Minibinder variants against small ribosomal subunit protein uS15

Target, uS15: MSITAERKQELIAEYATKENDTGSPEVQVAILTERINNLTDHLRGHNKDHHSRRGLLKMVGLRRRLLSYVQKEDRSRYQDLIKRLGLRK

Starting binder: DSADYVKQLIELAKKYIKEEPGDIKEGLKALLADLQKYLKEGDYSSAIDAVLAFLSQYVFPDYEGQIQFFNVLEKLMASQ

Predicted structure:
Amino acid sequence: MSITAERKQELIAEYATKENDTGSPEVQVAILTERINNLTDHLRGHNKDHHSRRGLLKMVGLRRRLLSYVQKEDRSRYQDLIKRLGLRK
Amino acid sequence: DSADYVKQLIELAKKYIKEEPGDIKEGLKALLADLQKYLKEGDYSSAIDAVLAFLSQYVFPDYEGQIQFFNVLEKLMASQ
Repeated sequence: MSITAERKQELIAEYATKENDTGSPEVQVAILTERINNLTDHLRGHNKDHHSRRGLLKMVGLRRRLLSYVQKEDRSRYQDLIKRLGLRK
Repeated sequence: DSADYVKQLIELAKKYIKEEPGDIKEGLKALLADLQKYLKEGDYSSAIDAVLAFLSQYVFPDYEGQIQFFNVLEKLMASQ
């Protein structure tokens, strides 16, 4: 499930960790979480296709890898990030 | 076969219910109930979607727990 360019810019602005941040783990995880939520909502209410399931699992895996990087680097930063994204622990 | 993979997911859920505090424990309990139902019904497609929804919303404190779910889920998906 893609997101609009406008929505992507909103997420970049909200989650940037420094000036001109377009690629930090926080920004990447925020974009991934939006895509994951959109696809999860789609699957919950509609069909069970293998393409969507594989795409969702791939995005969840990538998000977990990025979160693990942040967790290892700075636990406080990690805790803030998962709270801001609405992820449960 | 598919039933065996769902049984493995059930055992993983039971394991991590014992080990995890907080919101993830409640999420695991809900997942466990769903998996037991879908195993009984033979509804492996719904079992897949239940695990995907869980992994989408919850973050394990221990990265290895998520990997174990991921690996068994991939096998279940491939069996469909």

All structures and binding effects here are computed rather than measured, and may be mistaken.

Is the Ser56Phe variant a stronger binder than the starting design, our first parent sequence? Binder Ser56, in helix 3, hydrogen-bonds through its backbone to target Arg63.

Prediction: No, much weaker. The phenylalanine keeps that bond and reaches target Ile36 and Asn37. These added contacts do not explain the loss, though the ring may be too bulky for the site.

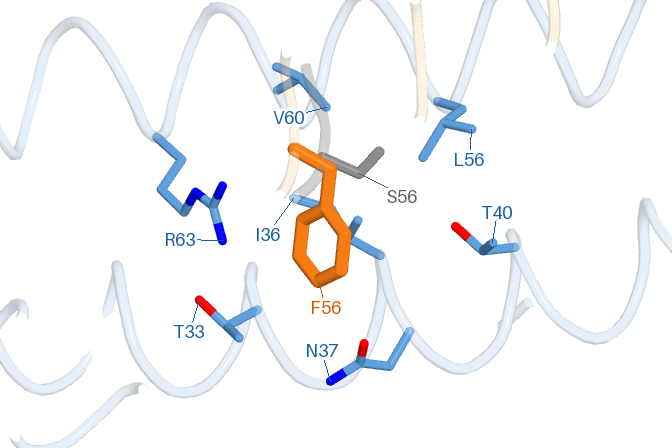
Ser56Phe, with the old side chain gray, the new one orange, and target residues including Ile36, Asn37 and Arg63 blue. Each close-up shows one of several predicted models, with close polar atoms joined by dashes; only those that persist from model to model count as bonds in the text.

Does Ile24Gln+Ser56Tyr impair binding? Besides Ser56, this replaces binder Ile24 in helix 2, which rests against target Lys89 and shares a backbone hydrogen bond with it.

Prediction: Yes, severely. No reliable bound arrangement emerges. Another aromatic ring at binder position 56 suggests crowding, but either mutation could be responsible.

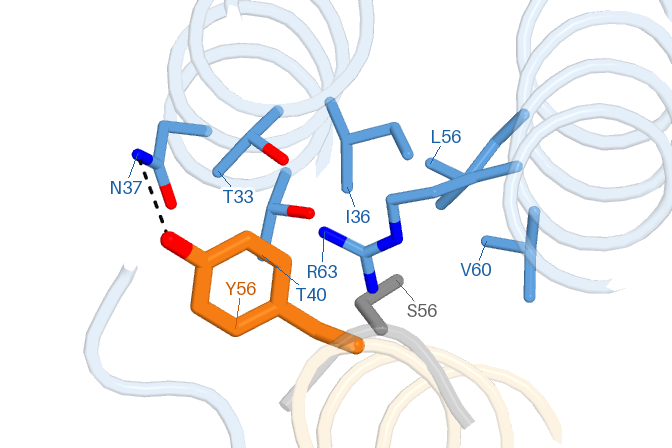
Ser56Tyr beside target Ile36, Asn37 and Arg63.

Which better describes Tyr58Asp: stronger than the parent sequence, or weaker? Tyr58, in a binder loop, lies against target Arg88 and hydrogen-bonds to it.

Prediction: Far weaker. Aspartate forms a salt bridge with that arginine, but binder Asp23 and Ile24 lose their backbone bonds to target Lys89. The tyrosine ring may position the target's tail in a way that charge alone cannot.

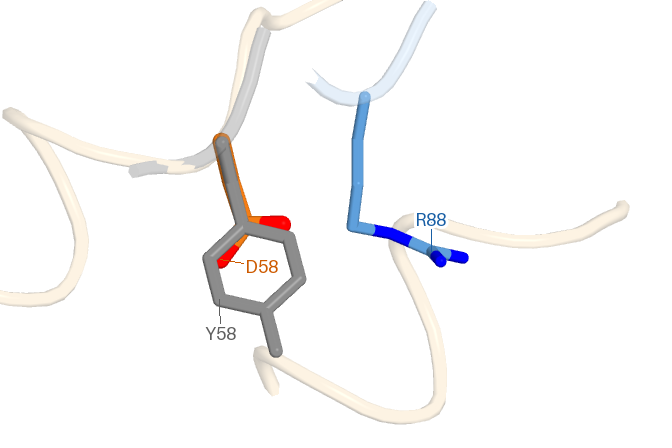
Tyr58Asp beside target Arg88.

Should you prioritize Asp23Glu+Tyr58Gln+Tyr63Ser when choosing binders to make? Binder Asp23 in helix 2 and Tyr58 both touch target Arg88, and the aspartate also bonds backbone to backbone with target Lys89. Binder Tyr63, in helix 4, meets target Arg64 and Arg65.

Prediction: No; binding falls sharply. The glutamate and glutamine only graze the target's tail, and the serine has no lasting contact. Several loosened contacts probably add up.

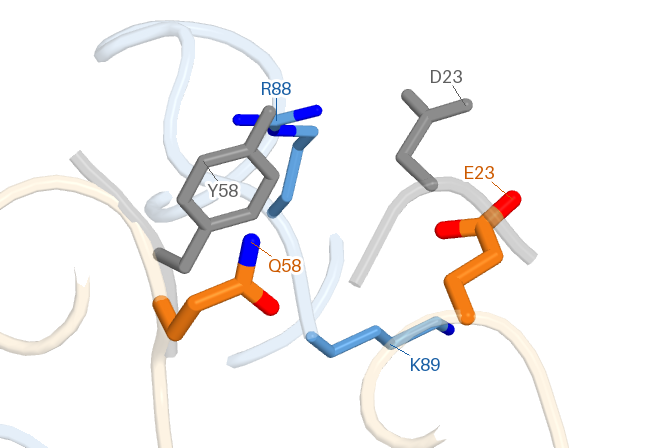
Asp23Glu and Tyr58Gln near target Arg88 and Lys89.

Would Asp23Gln+Asp49Lys+Tyr58Gln damage binding? Binder Asp23 and Tyr58 hold the target's tail, while Asp49, in helix 3, forms salt bridges with target Lys48 and Arg53.

Prediction: It would; binding suffers greatly. The binder cannot be placed with confidence. A lysine facing two positive residues may be repelled, although the other mutations could matter as much.

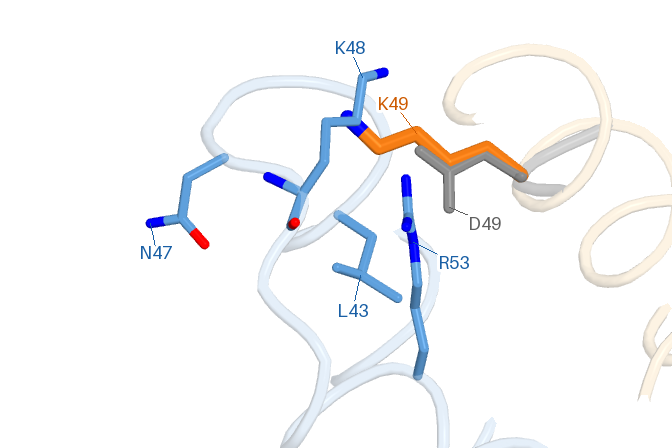
Asp49Lys near target Lys48 and Arg53, with the variant laid onto the earlier design's pose.

Is Ser56Gln+Tyr63Trp a stronger binder than the parent sequence? The backbone of binder Ser56 bonds to target Arg63, and binder Tyr63 leans on target Arg64 and Arg65.

Prediction: No, much weaker. The modelled complex is too uncertain to assign contacts. Both side chains grow, so crowding is plausible at either site.

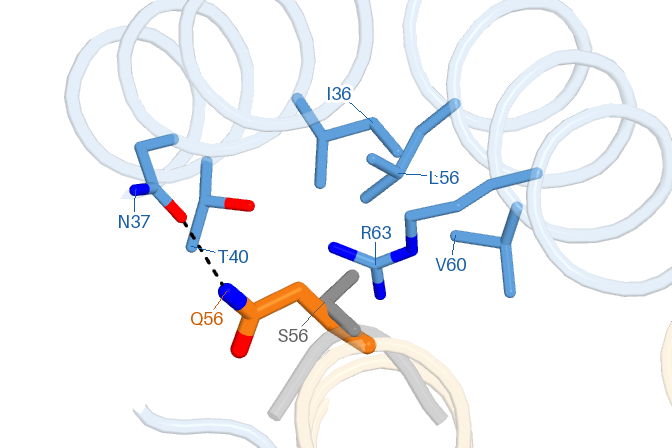
Ser56Gln among target Ile36, Thr40, Val60 and Arg63.

Does Ile24Leu impair binding? Binder Ile24 holds target Lys89 by packing and a backbone hydrogen bond.

Prediction: No, it improves binding, and this variant becomes the parent sequence. Leucine keeps the backbone bond. Binder Val59 trades contact with target Arg64 for Lys89, and binder Ser45 now meets target Lys48. Moving the side chain's branch point away from the backbone may let the interface settle better.

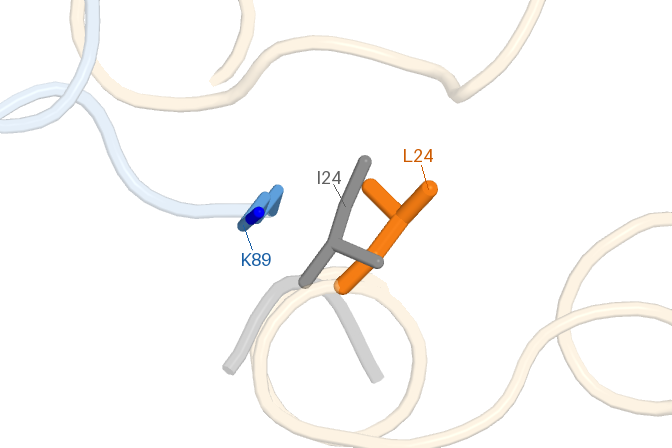
Ile24Leu beside target Lys89.

Is Gln57Phe+Tyr58Ser+Leu73Gln better described as stronger or weaker than the parent sequence? Binder Gln57, ending helix 3, shares a backbone bond with target Arg88, which binder Tyr58 also touches. Binder Leu73, in helix 4, just brushes target Leu57.

Prediction: Far weaker. No dependable complex emerges. Losing the tyrosine ring is a reasonable suspect, given Tyr58Asp, but is not isolated here.

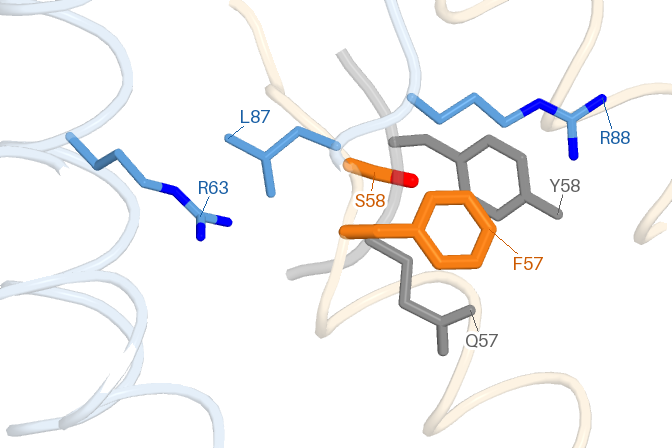
Gln57Phe and Tyr58Ser near target Arg63, Leu87 and Arg88.

Should you prioritize Asp23Pro+Val59Gly+Tyr63Trp? Binder Asp23 has a salt bridge to target Arg88 and a backbone bond to Lys89. Val59, in the binder loop, touches target Leu87 and Lys89 and bonds to the backbone of Arg88. Binder Tyr63 meets target Arg64.

Prediction: No; binding falls steeply. Proline still touches target Lys89, but glycine makes little contact and tryptophan none that lasts. Several backbone bonds to the tail vanish. Proline's missing backbone NH and glycine's flexibility could both contribute.

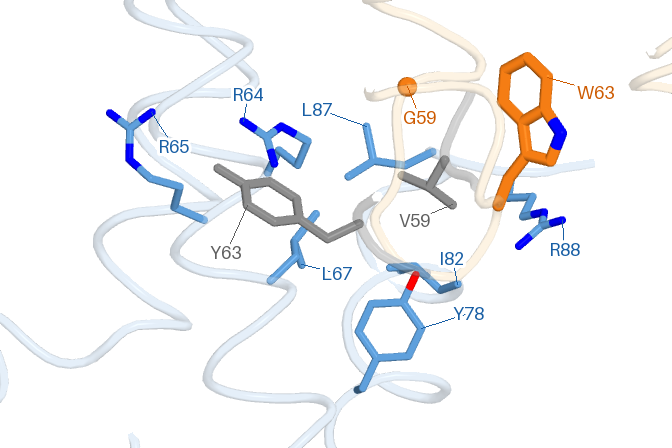
Val59Gly and Tyr63Trp near target Arg64, Arg65, Leu87 and Arg88.

Would Ser56Ala+Tyr63Pro damage binding? Binder Ser56 offers its backbone to target Arg63, and binder Tyr63 rests on target Arg64.

Prediction: It would not; binding improves, and both mutations join the parent sequence. Both contacts survive, and binder Gln57 gains packing against target Arg88. Alanine is small and favors helices, while proline often suits a helix's start, so either may steady the binder's shape.

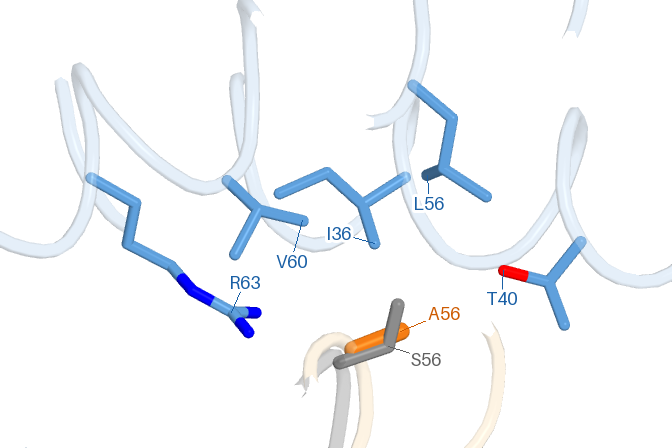
Ser56Ala among target Ile36, Thr40, Leu56, Val60 and Arg63.

Is Asp49Asn a stronger binder than the parent sequence? Binder Asp49 currently forms a salt bridge with target Arg53.

Prediction: No, about equivalent, so the parent sequence stays. Asparagine hydrogen-bonds to target Arg53 and to both the side chain and backbone of target Asn47. These bonds appear to offset the lost charge pair.

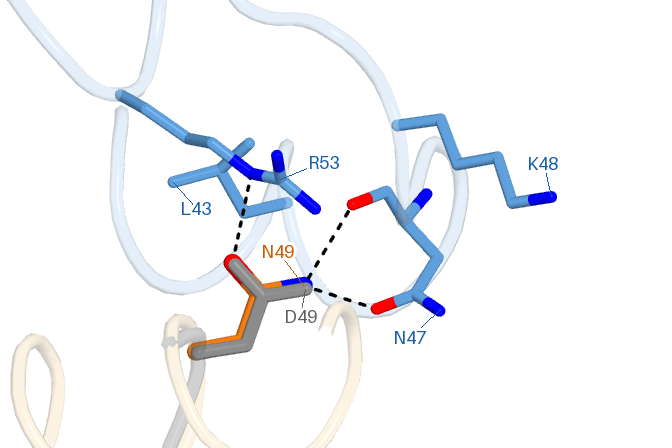
Asp49Asn near target Asn47, Lys48 and Arg53.

Does Val59Trp impair binding? Binder Val59 sits against target Leu87 and shares a backbone bond with Arg88.

Prediction: No; binding is essentially intact, though the mutation is not kept. Tryptophan preserves both contacts and reaches target Arg64, Leu67, Tyr78, Ile82 and Lys89. However, binder Leu24 and Pro61 lose their hydrogen bonds to target Lys89 and Gln71, respectively, which may cancel the extra packing.

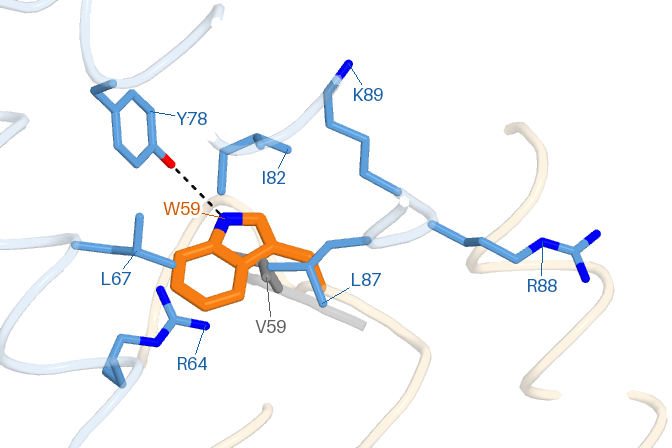
Val59Trp among target Leu67, Tyr78, Ile82 and Leu87.

Which better describes Leu24Ser+Ile48Lys+Asp49Ala: stronger than the parent sequence, or weaker? Binder Leu24 holds target Lys89. In binder helix 3, Ile48 and Asp49 engage target Arg53 by packing and a salt bridge, respectively.

Prediction: Much weaker. Serine scarcely reaches the tail, the new lysine bonds to target Asn47, and alanine finds no stable partner. Binder Ser45 also loses its bonds to target Arg53. Loosening two separate anchors is the likely cost.

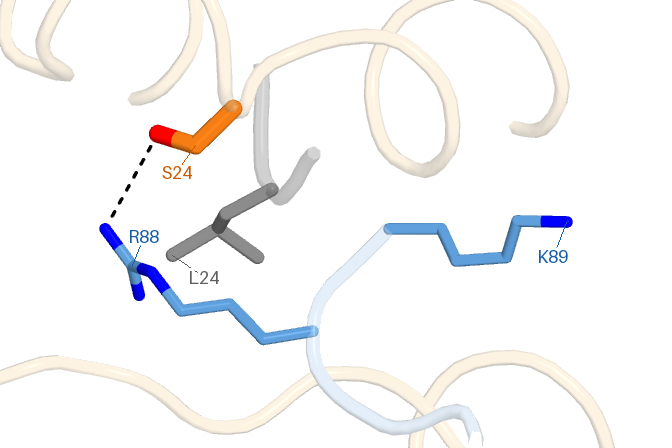
Leu24Ser near target Arg88 and Lys89, with the old binder laid onto the new pose.

Should you prioritize Ser45Lys+Ala56Leu? Binder Ser45, in helix 3, touches target Lys48 and hydrogen-bonds to Arg53. The backbone of binder Ala56 bonds to target Arg63.

Prediction: No; binding drops greatly. The binder's placement is uncertain. Lysine brings positive charge to a positive patch and leucine adds bulk at binder position 56, and either could explain the result.

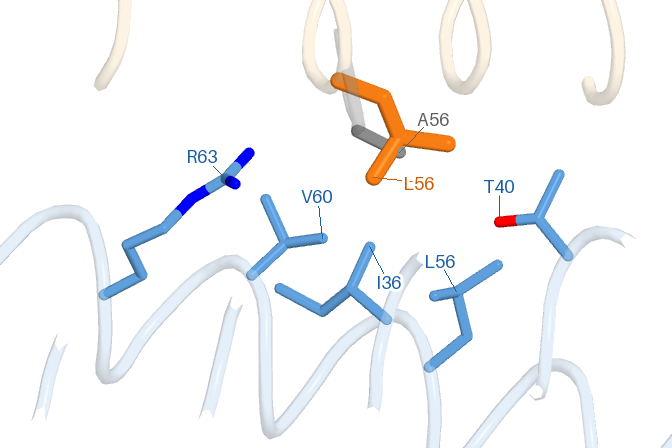
Ala56Leu among target Ile36, Thr40, Val60 and Arg63.

Would Gly22Ser+Leu24Thr+Leu55Ala damage binding? Gly22, in a binder loop, grazes target Lys89, which binder Leu24 holds. Binder Leu55, in helix 3, lightly touches target Leu57, Val60 and Arg63.

Prediction: It would; binding suffers. Serine and threonine both bond to the backbone of target Lys89, and alanine's backbone bonds to target Arg63. Packing on that lysine from binder position 24 is lost, however, and the added bonds may not repay the removal of two leucines.

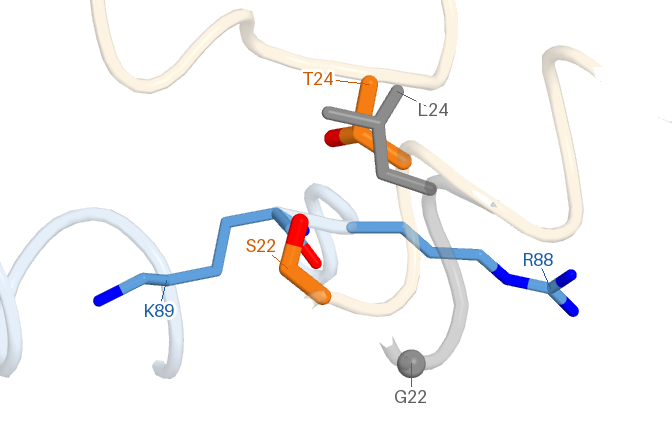
Leu24Thr and Gly22Ser near target Arg88 and Lys89.

Is Gln57Glu+Val59Leu+Ala78Gln a stronger binder than the parent sequence? Binder Gln57 and Val59 both bond to the backbone of target Arg88, and the valine touches target Leu87. Binder Ala78, in helix 4, skims target Arg54.

Prediction: No, weaker. Leucine contacts target Leu67, Ile82 and Leu87, while the new glutamine has no steady partner. Both backbone bonds to target Arg88 disappear, probably outweighing the broader hydrophobic contact.

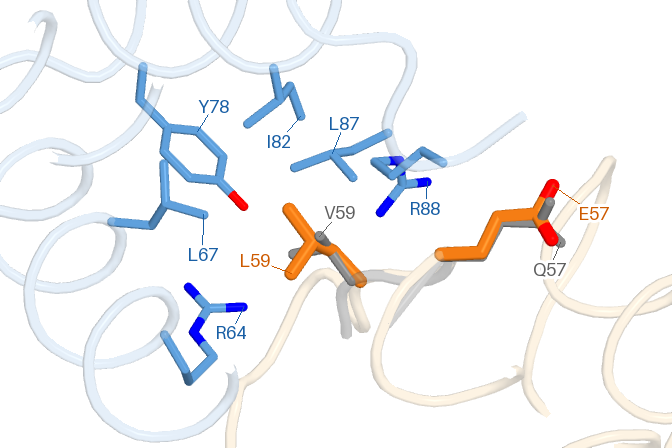
Val59Leu and Gln57Glu near target Leu67, Ile82, Leu87 and Arg88.

Does Phe70Asn impair binding? Binder Phe70, in helix 4, lies across target Leu57, Val60 and Gly61.

Prediction: No; binding is about the same, and the parent sequence is retained. Asparagine touches only target Leu57, but binder Leu55 and Gln66 gain hydrogen bonds to target Arg63 and Val60, respectively. The ring seems dispensable, perhaps because these bonds compensate.

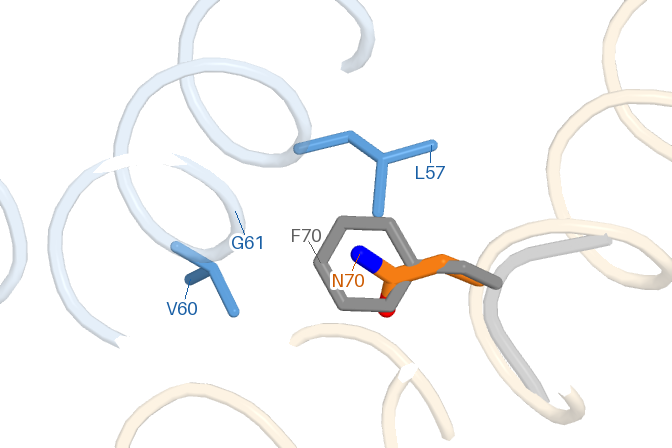
Phe70Asn beside target Leu57, Val60 and Gly61.

Is Asp49Asn+Phe70Glu+Gln80Met better described as stronger or weaker than the parent sequence? Binder Asp49 pairs with target Arg53, and binder Phe70 covers target Leu57, Val60 and Gly61. The binder's terminal Gln80 hardly reaches target His50.

Prediction: Stronger, and all three mutations are kept. Asparagine again bonds to target Asn47 and Arg53. Glutamate retains contact with target Leu57 and adds a salt bridge to Arg64, while methionine makes no lasting contact. Since Asp49Asn alone changes little, the new salt bridge is a plausible reason, but no variant isolates it.

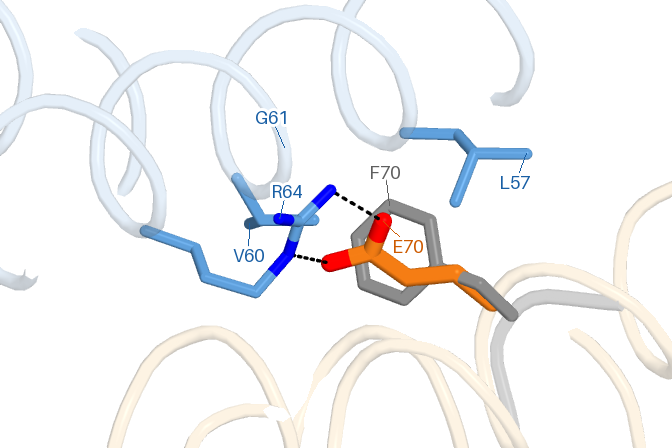
Phe70Glu beside target Leu57, Val60, Gly61 and Arg64.

The best design overall carries Ile24Leu+Asp49Asn+Ser56Ala+Tyr63Pro+Phe70Glu+Gln80Met. It is predicted to bind far better than the start, and its interface is modelled with confidence.

Final binder: DSADYVKQLIELAKKYIKEEPGDLKEGLKALLADLQKYLKEGDYSSAINAVLAFLAQYVFPDPEGQIQFENVLEKLMASM

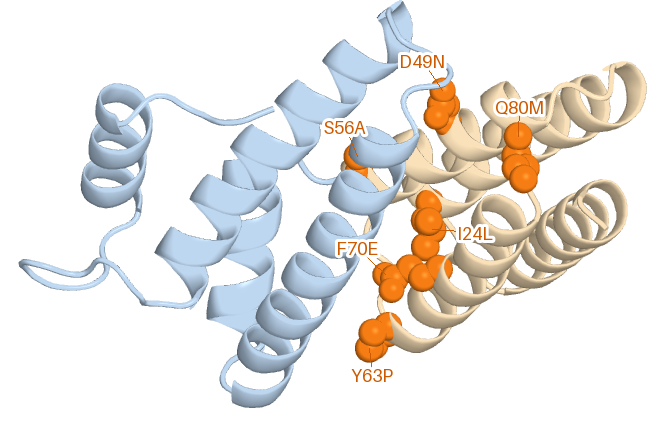
The final complex, with the target pale blue, the binder pale orange, and side chains that differ from the start as orange spheres.

The predictions favor a binder that holds the target's tail, Leu87 to Lys89, through backbone hydrogen bonds from binder positions 23, 24, 57 and 59. The binder side chains supporting this are aspartate at 23 and tyrosine at 58, both against target Arg88, with leucine at 24 and valine at 59. Tryptophan at 59 is tolerated without a predicted gain.

Around target Arg53, the favored binder has serine at 45, aspartate or asparagine at 49, and hydrophobic Ile48. Binder Leu52 and Met77 also pack here, though neither is varied. Along the target helix bearing Arg63 and Arg64, the predictions favor a small residue at binder position 56, with alanine there and proline at 63 doing well together. Binder position 70 accepts a polar side chain, and glutamate there can pair with target Arg64.

The predictions argue against bulk at binder position 56, removing the ring at 58, and trading backbone bonds to the tail for extra packing. Lysine at binder positions 45, 48 or 49, near the target's positive residues, also looks unfavorable, although that evidence comes only from combined mutations.